Recognition of a DUF1918 domain by a nanobody

An arginine in one of the target's loops stood out at this site, meeting both an aspartate and a tyrosine of the starting binder. The target was a DUF1918 domain-containing protein from Actinomycetota, and the binder was a nanobody of 114 residues.

Target sequence: MEIGTRVEVRNNFDHEWARGFEVIEVDMVSEEPAYRVKRTADGRPLPVWFTEDSIREERRGRGMWWV

Starting nanobody: QVQLQESGGGLVQAGGSLRLSCAASGSISSLNDAGWYRQAPGKQREFVAISLGGFIFYAGSVKGRFTISRDNAKNTVYLQMNSLEPEDTAVYYCNVYQGGTEYWGQGTQVTVSA

Co-folded model of the target and the binder:
Amino acid sequence: MEIGTRVEVRNNFDHEWARGFEVIEVDMVSEEPAYRVKRTADGRPLPVWFTEDSIREERRGRGMWWV
Amino acid sequence: QVQLQESGGGLVQAGGSLRLSCAASGSISSLNDAGWYRQAPGKQREFVAISLGGFIFYAGSVKGRFTISRDNAKNTVYLQMNSLEPEDTAVYYCNVYQGGTEYWGQGTQVTVSA
Repeated sequence: MEIGTRVEVRNNFDHEWARGFEVIEVDMVSEEPAYRVKRTADGRPLPVWFTEDSIREERRGRGMWWV
Repeated sequence: QVQLQESGGGLVQAGGSLRLSCAASGSISSLNDAGWYRQAPGKQREFVAISLGGFIFYAGSVKGRFTISRDNAKNTVYLQMNSLEPEDTAVYYCNVYQGGTEYWGQGTQVTVSA
């Protein structure tokens, strides 16, 4: 996943996914990528680094998932 | 301007509980975006919990032991801390994000003895 990708993120409280975020930073220093995101509605960056199991591409954006 | 005041810190034995409060005053419109951070001596400030409307996330080290909540009628954010460990010793700060600005409290000391 690259910077600018629209994503959903999973909270670690009830493990539900939330929409409306965008990748702003990728950290490849460790053995797996970690991601920082911003909320698209107002651009607020979140103070959390998400691992790949807690972040996924938002499916509605390109119409390719209309199928 | 928003002013934040934490309270509820103190000395507690390991295994104990504390509830922190963060009272917001001034030009506050909502507590939809609030969080708790902590800083132990000699360490960088660490994320503890964040609430963004219905989205809640905890640091892995506190998940299952700490709970963030809020009371909008009182303009107050809470952090319930259970099963405290000596490693939880730190100054705890609340913050509120509003209008593109992060507001911070002065902090409250939490000390957990063995």

Binding was never measured; every structure and outcome here came from computational prediction. Residues are numbered sequentially along each chain, without an antibody numbering scheme. Each trial was made from, and compared with, the best design so far, called the baseline.

At the start, the arginine, target R44, lay against Y97 of the binder's CDR3, and both it and target R39 formed salt bridges with D33 of CDR1. CDR2 covered target N11, N12 and F13 and nearby nonpolar side chains, while framework residues Y37 and F47 rested on target P47.

The first trial, F57T in CDR2, gave no clear change in predicted affinity. The phenylalanine had lain against target N11, N12, V48 and F50. Threonine kept the N11 contact and hydrogen-bonded to N12, which may have offset the lost nonpolar packing. The mutation was not kept.

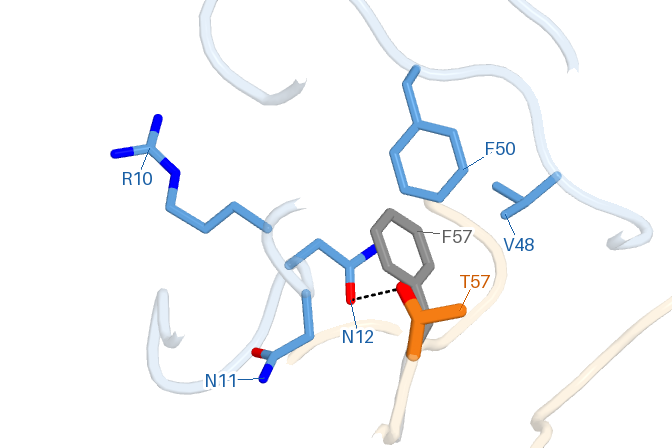
F57T beside target N11, N12, V48 and F50, with the old side chain in gray, the new one in orange and target residues in blue. Only one of the repeated predictions is pictured each time, with dashes for its possible hydrogen bonds; the discussion ignores those that don't recur across predictions.

For Y97Q, the computed change in binding was negligible. Glutamine still lay along target R44 and added a hydrogen bond to it, so a polar amide could apparently stand in for the ring, though without advantage.

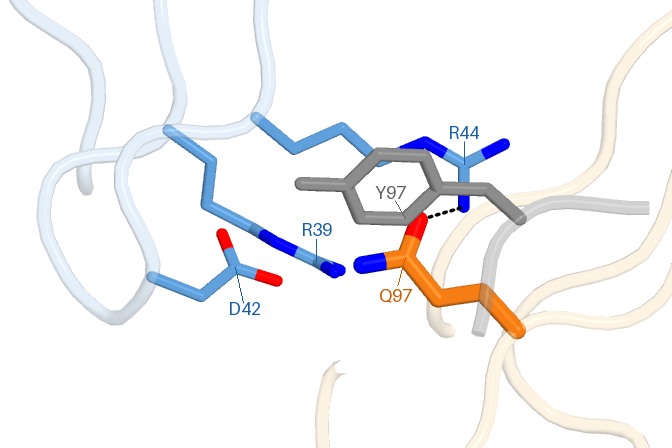
Y97Q with target R39, D42 and R44.

When I56L/Y97W was introduced, predicted binding held steady. In CDR2, leucine touched target F13 as isoleucine had. Tryptophan stayed on target R44 and hydrogen-bonded to D42, but the extra bond did not bring a better design.

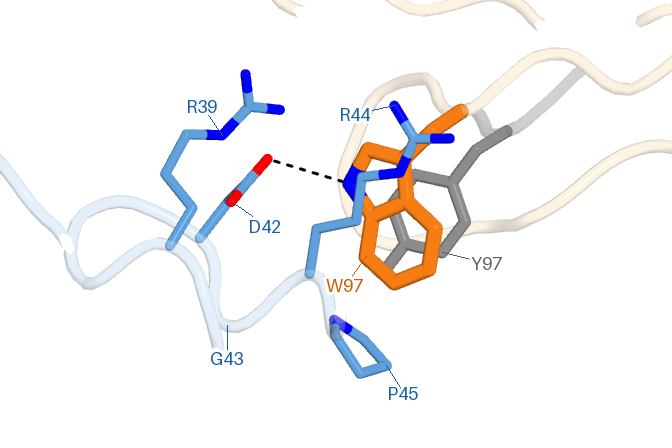
Y97W near target R39 and the loop from D42 to P45.

F57L/Y97R likewise kept modelled binding level. Leucine exchanged target N12 for L46 while retaining N11, V48 and F50. The new arginine made a salt bridge with target D42 but also lay against R44, whose like charge may have cancelled the benefit. The starting design remained the baseline.

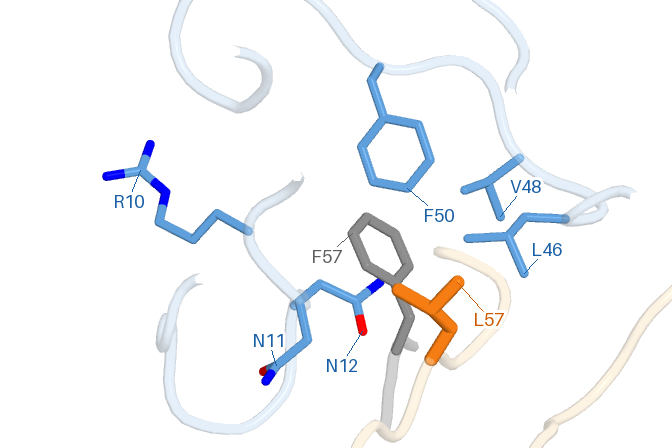
F57L among target N11, N12, L46, V48 and F50.

Judged against that baseline, G54D/Y58F had a firmer predicted hold on the target. The contacts did not explain why. Binder position 54, in CDR2, had no steady partner before or after, and position 58, having lost only a hydroxyl, kept its backbone hydrogen bond to target N12 and its packing on F13. Neither mutation could be credited separately, and both were carried forward.

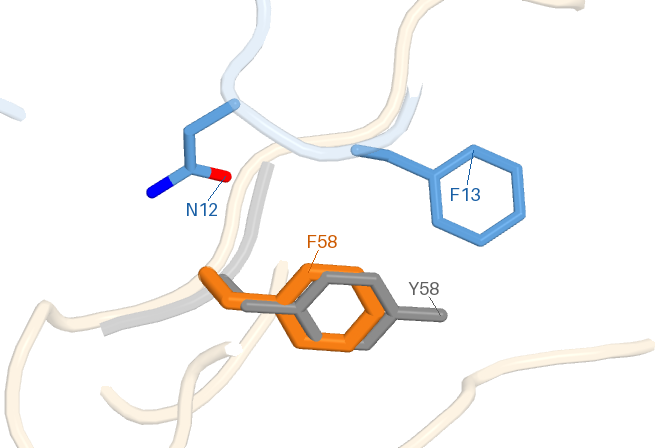
Y58F beside target N12 and F13.

Predicted binding improved with F55W. The phenylalanine in CDR2 had sat among target V9, N11, A18 and F50. Tryptophan kept these neighbors, reached R10 and L46, and hydrogen-bonded to the target backbone at V9 and E16, while binder L52 gained contact with target F21. An indole offers both a broader surface and an NH donor, which probably suited this mix of nonpolar side chains and exposed backbone. W55 joined the baseline.

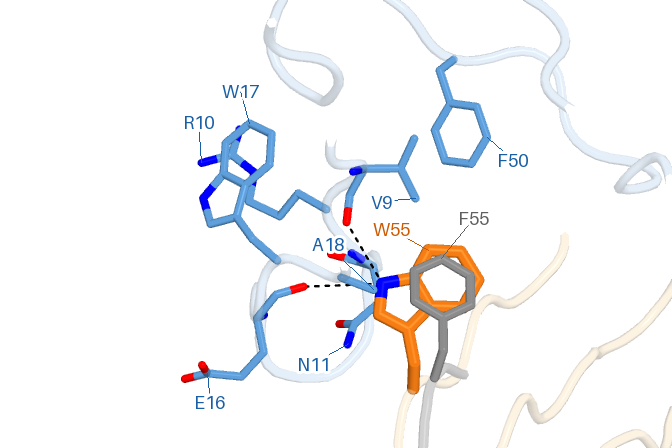
F55W among target V9, R10, N11, E16, A18 and F50.

L52D brought a large loss in predicted affinity and was discarded. This CDR2 leucine had rested on target F21 and L46, and the variant could not be placed reliably on the target. Stripping water from a carboxylate to set it against hydrophobic side chains is costly, a likely cause of the loss.

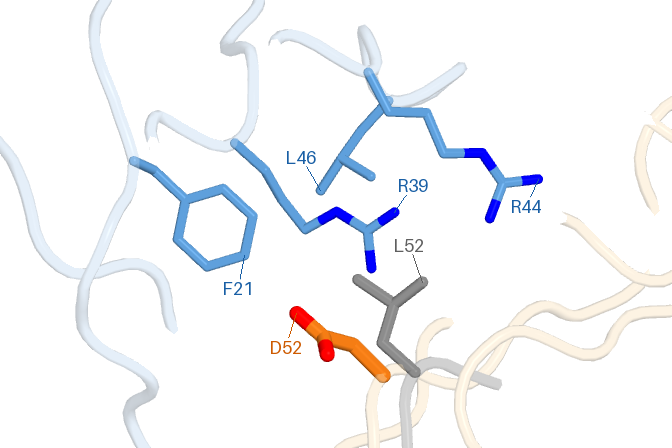
L52D with target F21, R39, R44 and L46.

For F57L/Y97W, computed binding was essentially unchanged, and the baseline stood. Leucine held target N11 and V48 but gave up N12 and F50, while W97 again hydrogen-bonded to target D42. Binder L52 lost target L46, and W55 lost its bond to the V9 backbone. Gains and losses may have balanced.

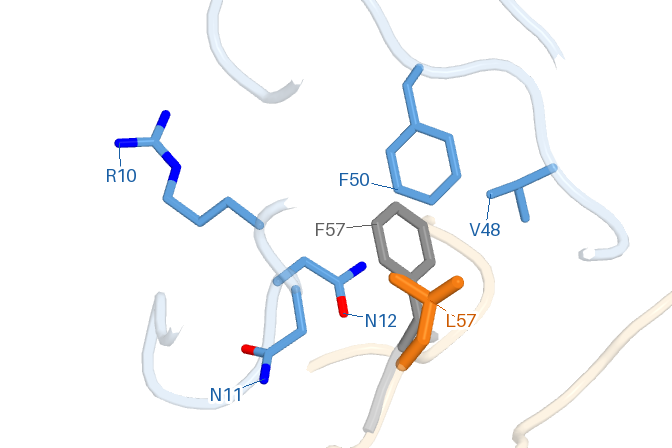
F57L near target N11, N12, V48 and F50.

When L52I/F58Y was introduced, predicted binding declined, and the pair was dropped. Isoleucine, which branches closer to the backbone than leucine, touched target L46 but no longer F21. Tyrosine at 58 made the same contacts as phenylalanine. The lost packing was a plausible cause, although the restored hydroxyl could also have contributed.

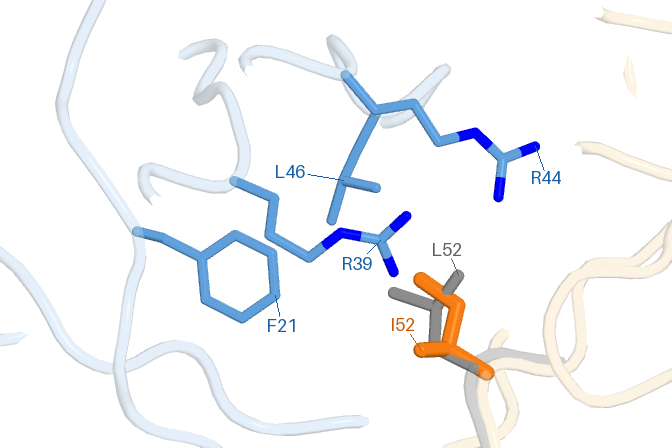
L52I with target F21, R39, R44 and L46.

F57T, tried on the current baseline, raised modelled binding and was kept. Threonine again left target V48 and F50, but now hydrogen-bonded to the backbone of N12 as well as its side chain. Further hydrogen bonds linked the binder's I56 backbone to target N11 and binder N95 to target R44, though W55 lost its V9 bond and L46 contact. Since the same mutation had been neutral at first, the intervening CDR2 changes may have positioned the loop to make better use of a small polar residue.

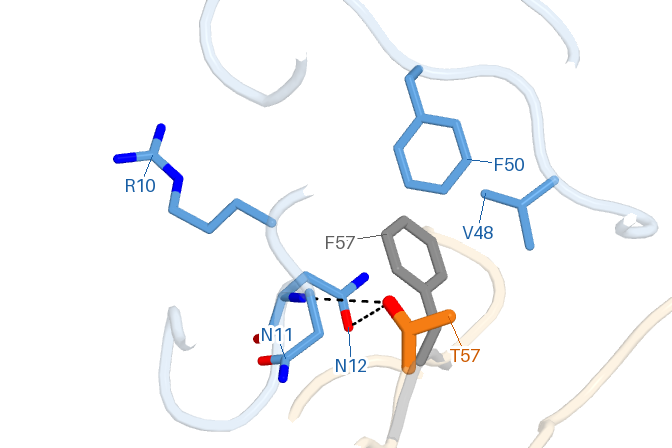
F57T beside target R10, N11, N12, V48 and F50.

Against this new baseline, the predicted hold of D33Y/F58M was far looser, with no dependable binding geometry. Tyrosine removed the charge that had paired with target R39 and R44, and methionine replaced the ring that had lain on target F13. This trial alone could not separate the effects.

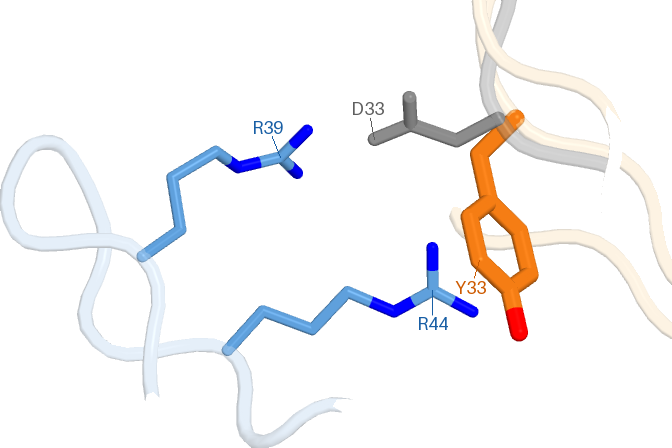
D33Y near target R39 and R44, with the variant laid onto the earlier design's pose.

Predicted binding worsened with Y97D. Aspartate stayed against target R44 and formed a salt bridge with it, but also came close to the negative charge of target D42, and binder N95 lost its bond to R44. Repulsion may have outweighed the new pairing. As Y97R had also suggested, a loop bearing both charges offered no easy gain to either.

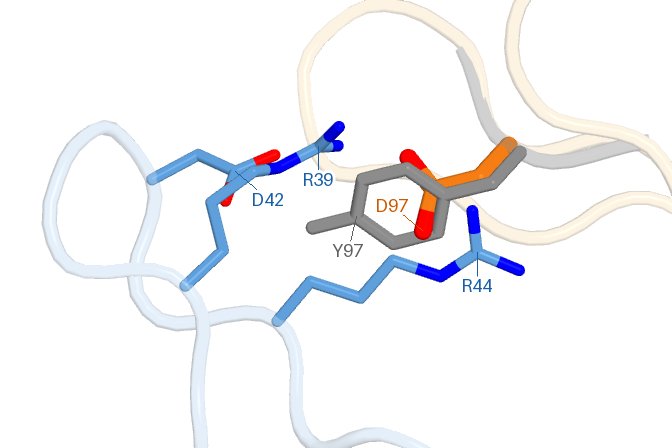
Y97D with target R39, D42 and R44.

W55S/Y97G showed a large loss in predicted affinity and yielded no trustworthy complex. Serine was presumably too small to replace the indole among target V9, R10, N11, A18 and F50, and glycine left no side chain to meet target R44. Either loss, or both, could have been responsible.

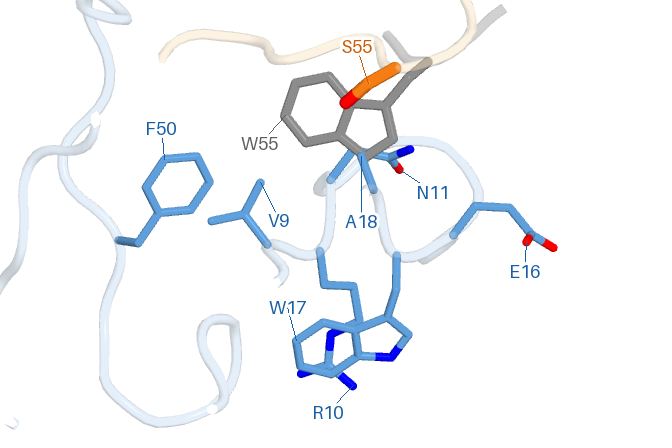
W55S among target V9, N11, E16, A18 and F50, with the variant superimposed on the earlier design's pose.

For D33Y alone, the computed change in binding was a steep decrease, again without a reliable placement. The mutation was thus damaging even without F58M. The likeliest reason was the loss of salt bridges to target R39 and R44, though the ring's bulk may have added to it. The baseline still dated from the adoption of T57.

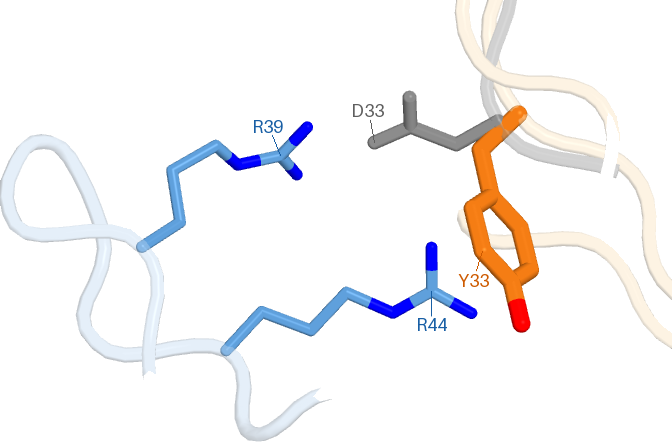
D33Y overlaid on the earlier design's pose, beside target R39 and R44.

When Y97W/E102F was introduced into CDR3, predicted binding improved, and both mutations were kept. Binder E102 had only grazed target R44, whereas phenylalanine lay against R44 and P45. W97 hydrogen-bonded to target D42 and spread along D42, G43, R44 and P45, where tyrosine had met only R44. Binder L52 also reached R44 and W55 regained target L46, while D33 and N95 lost their polar links to R44. Flat rings pack well on arginine and proline, and since earlier pairs containing Y97W had been neutral, F102 or the combination probably made the difference.

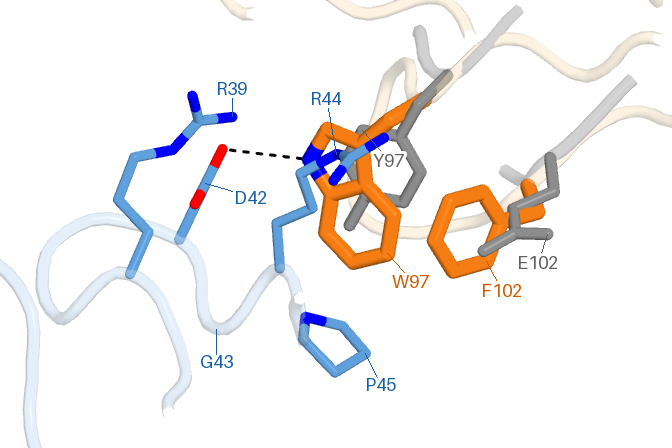
Y97W/E102F with target R39, D42, G43, R44 and P45.

T57K/F58G sharply lowered modelled binding and was rejected. Lysine touched target N11, V48 and F50 but lacked threonine's hydrogen bonds to N12. Glycine preserved the backbone bond to N12 but lost the packing on target F13, and its flexibility may also have unsettled this stretch of CDR2.

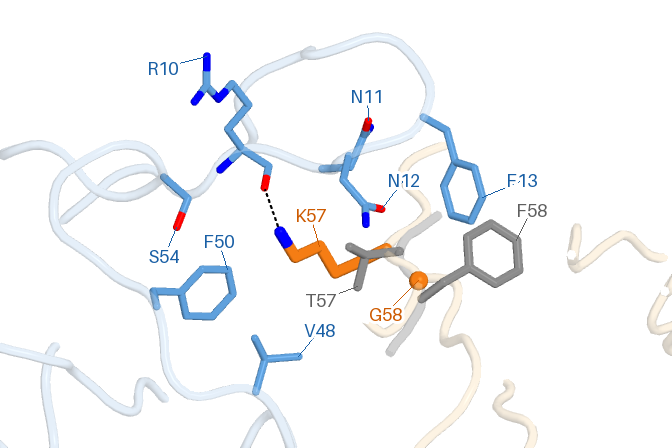
T57K/F58G near target N11, N12, F13, V48 and F50.

Compared with the baseline, the predicted hold of F58Y/W97Y was neither firmer nor looser. Position 58 kept its contacts, Y97 drew back to target R44 alone, and binder D33 recovered its salt bridge with R44. These reversions were not adopted, but they suggested that tryptophan at 97 was dispensable with F102 present.

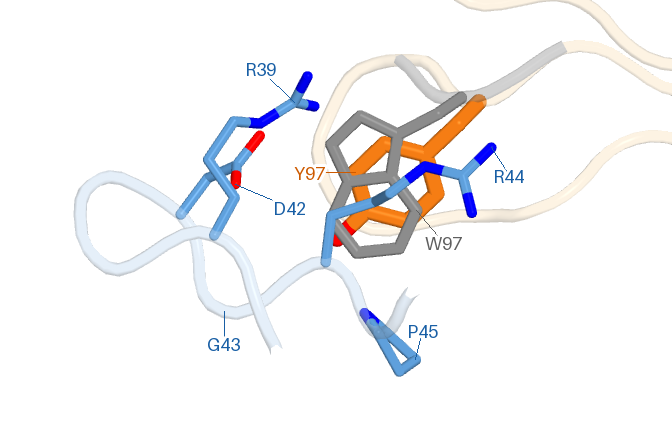
W97Y beside target R39 and the loop from D42 to P45.

Predicted binding worsened greatly with L52G/I56W, which left the binder's placement uncertain. Glycine removed the side chain that had met target F21, R44 and L46, and tryptophan put a much bulkier group where isoleucine had touched target F13. The result agreed with earlier losses on replacing L52, but crowding at 56 could not be excluded.

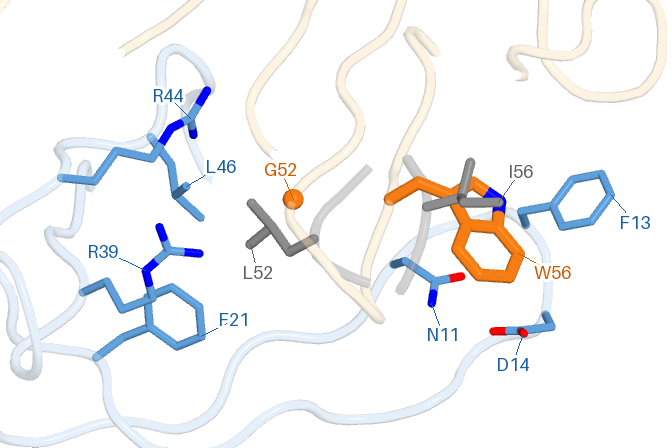
L52G/I56W with target F13, F21, R44 and L46.

I56V gave no appreciable change in predicted affinity and was not kept. The shorter valine still touched target F13 and made a backbone hydrogen bond to N11, while binder W55 lost target L46. A modest aliphatic side chain seemed sufficient here.

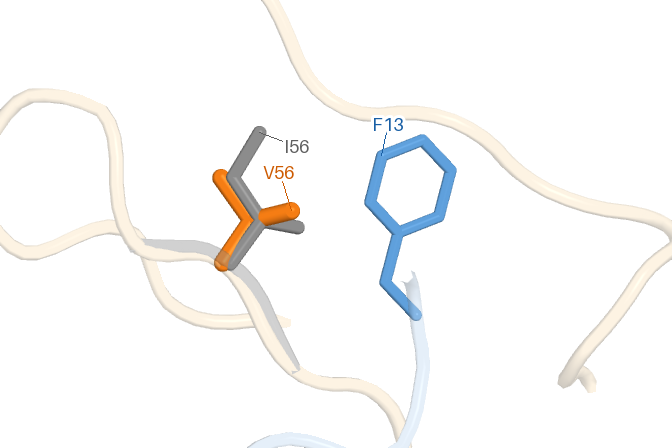
I56V beside target F13.

The best design overall carried G54D/F55W/F57T/Y58F/Y97W/E102F. It was predicted to bind far better than the starting nanobody, and its interface was modelled with confidence.

Final nanobody: QVQLQESGGGLVQAGGSLRLSCAASGSISSLNDAGWYRQAPGKQREFVAISLGDWITFAGSVKGRFTISRDNAKNTVYLQMNSLEPEDTAVYYCNVWQGGTFYWGQGTQVTVSA

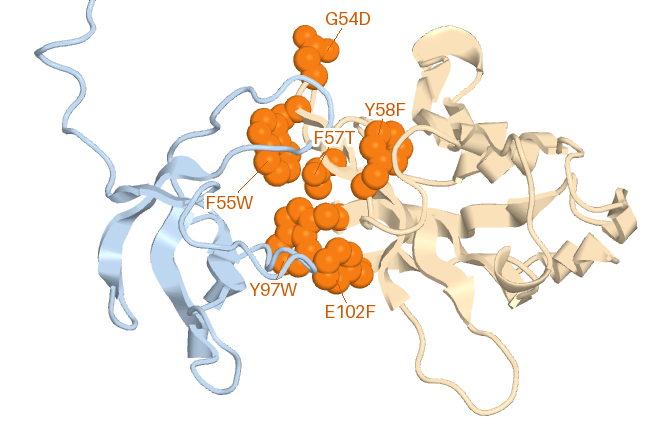
The whole final complex, with the target in pale blue, the binder in pale orange and side chains that differ from the start as orange spheres.

The predictions favored a binder whose CDR2 combined nonpolar packing with well-placed hydrogen bonds: leucine at 52 against target F21 and L46, tryptophan at 55 among target V9, N11, A18 and F50, and, once its neighbors had changed, threonine at 57 bonded to target N12. An aliphatic residue at 56 and an aromatic one at 58 covered target F13, while the contribution of binder D54 remained unknown. Elsewhere they favored aspartate at 33, paired with target R39, and aromatic rings at 97 and 102 by target R44 and P45. Binder Y37, F47 and I50 lay on target P47 but were never varied.

The changes to avoid, by the same predictions, were an acid at 52 or 97 and a tyrosine in place of D33. Paired mutations that cut 52, 55, 58 or 97 down to glycine or serine also fared very poorly, although each position's share was not isolated.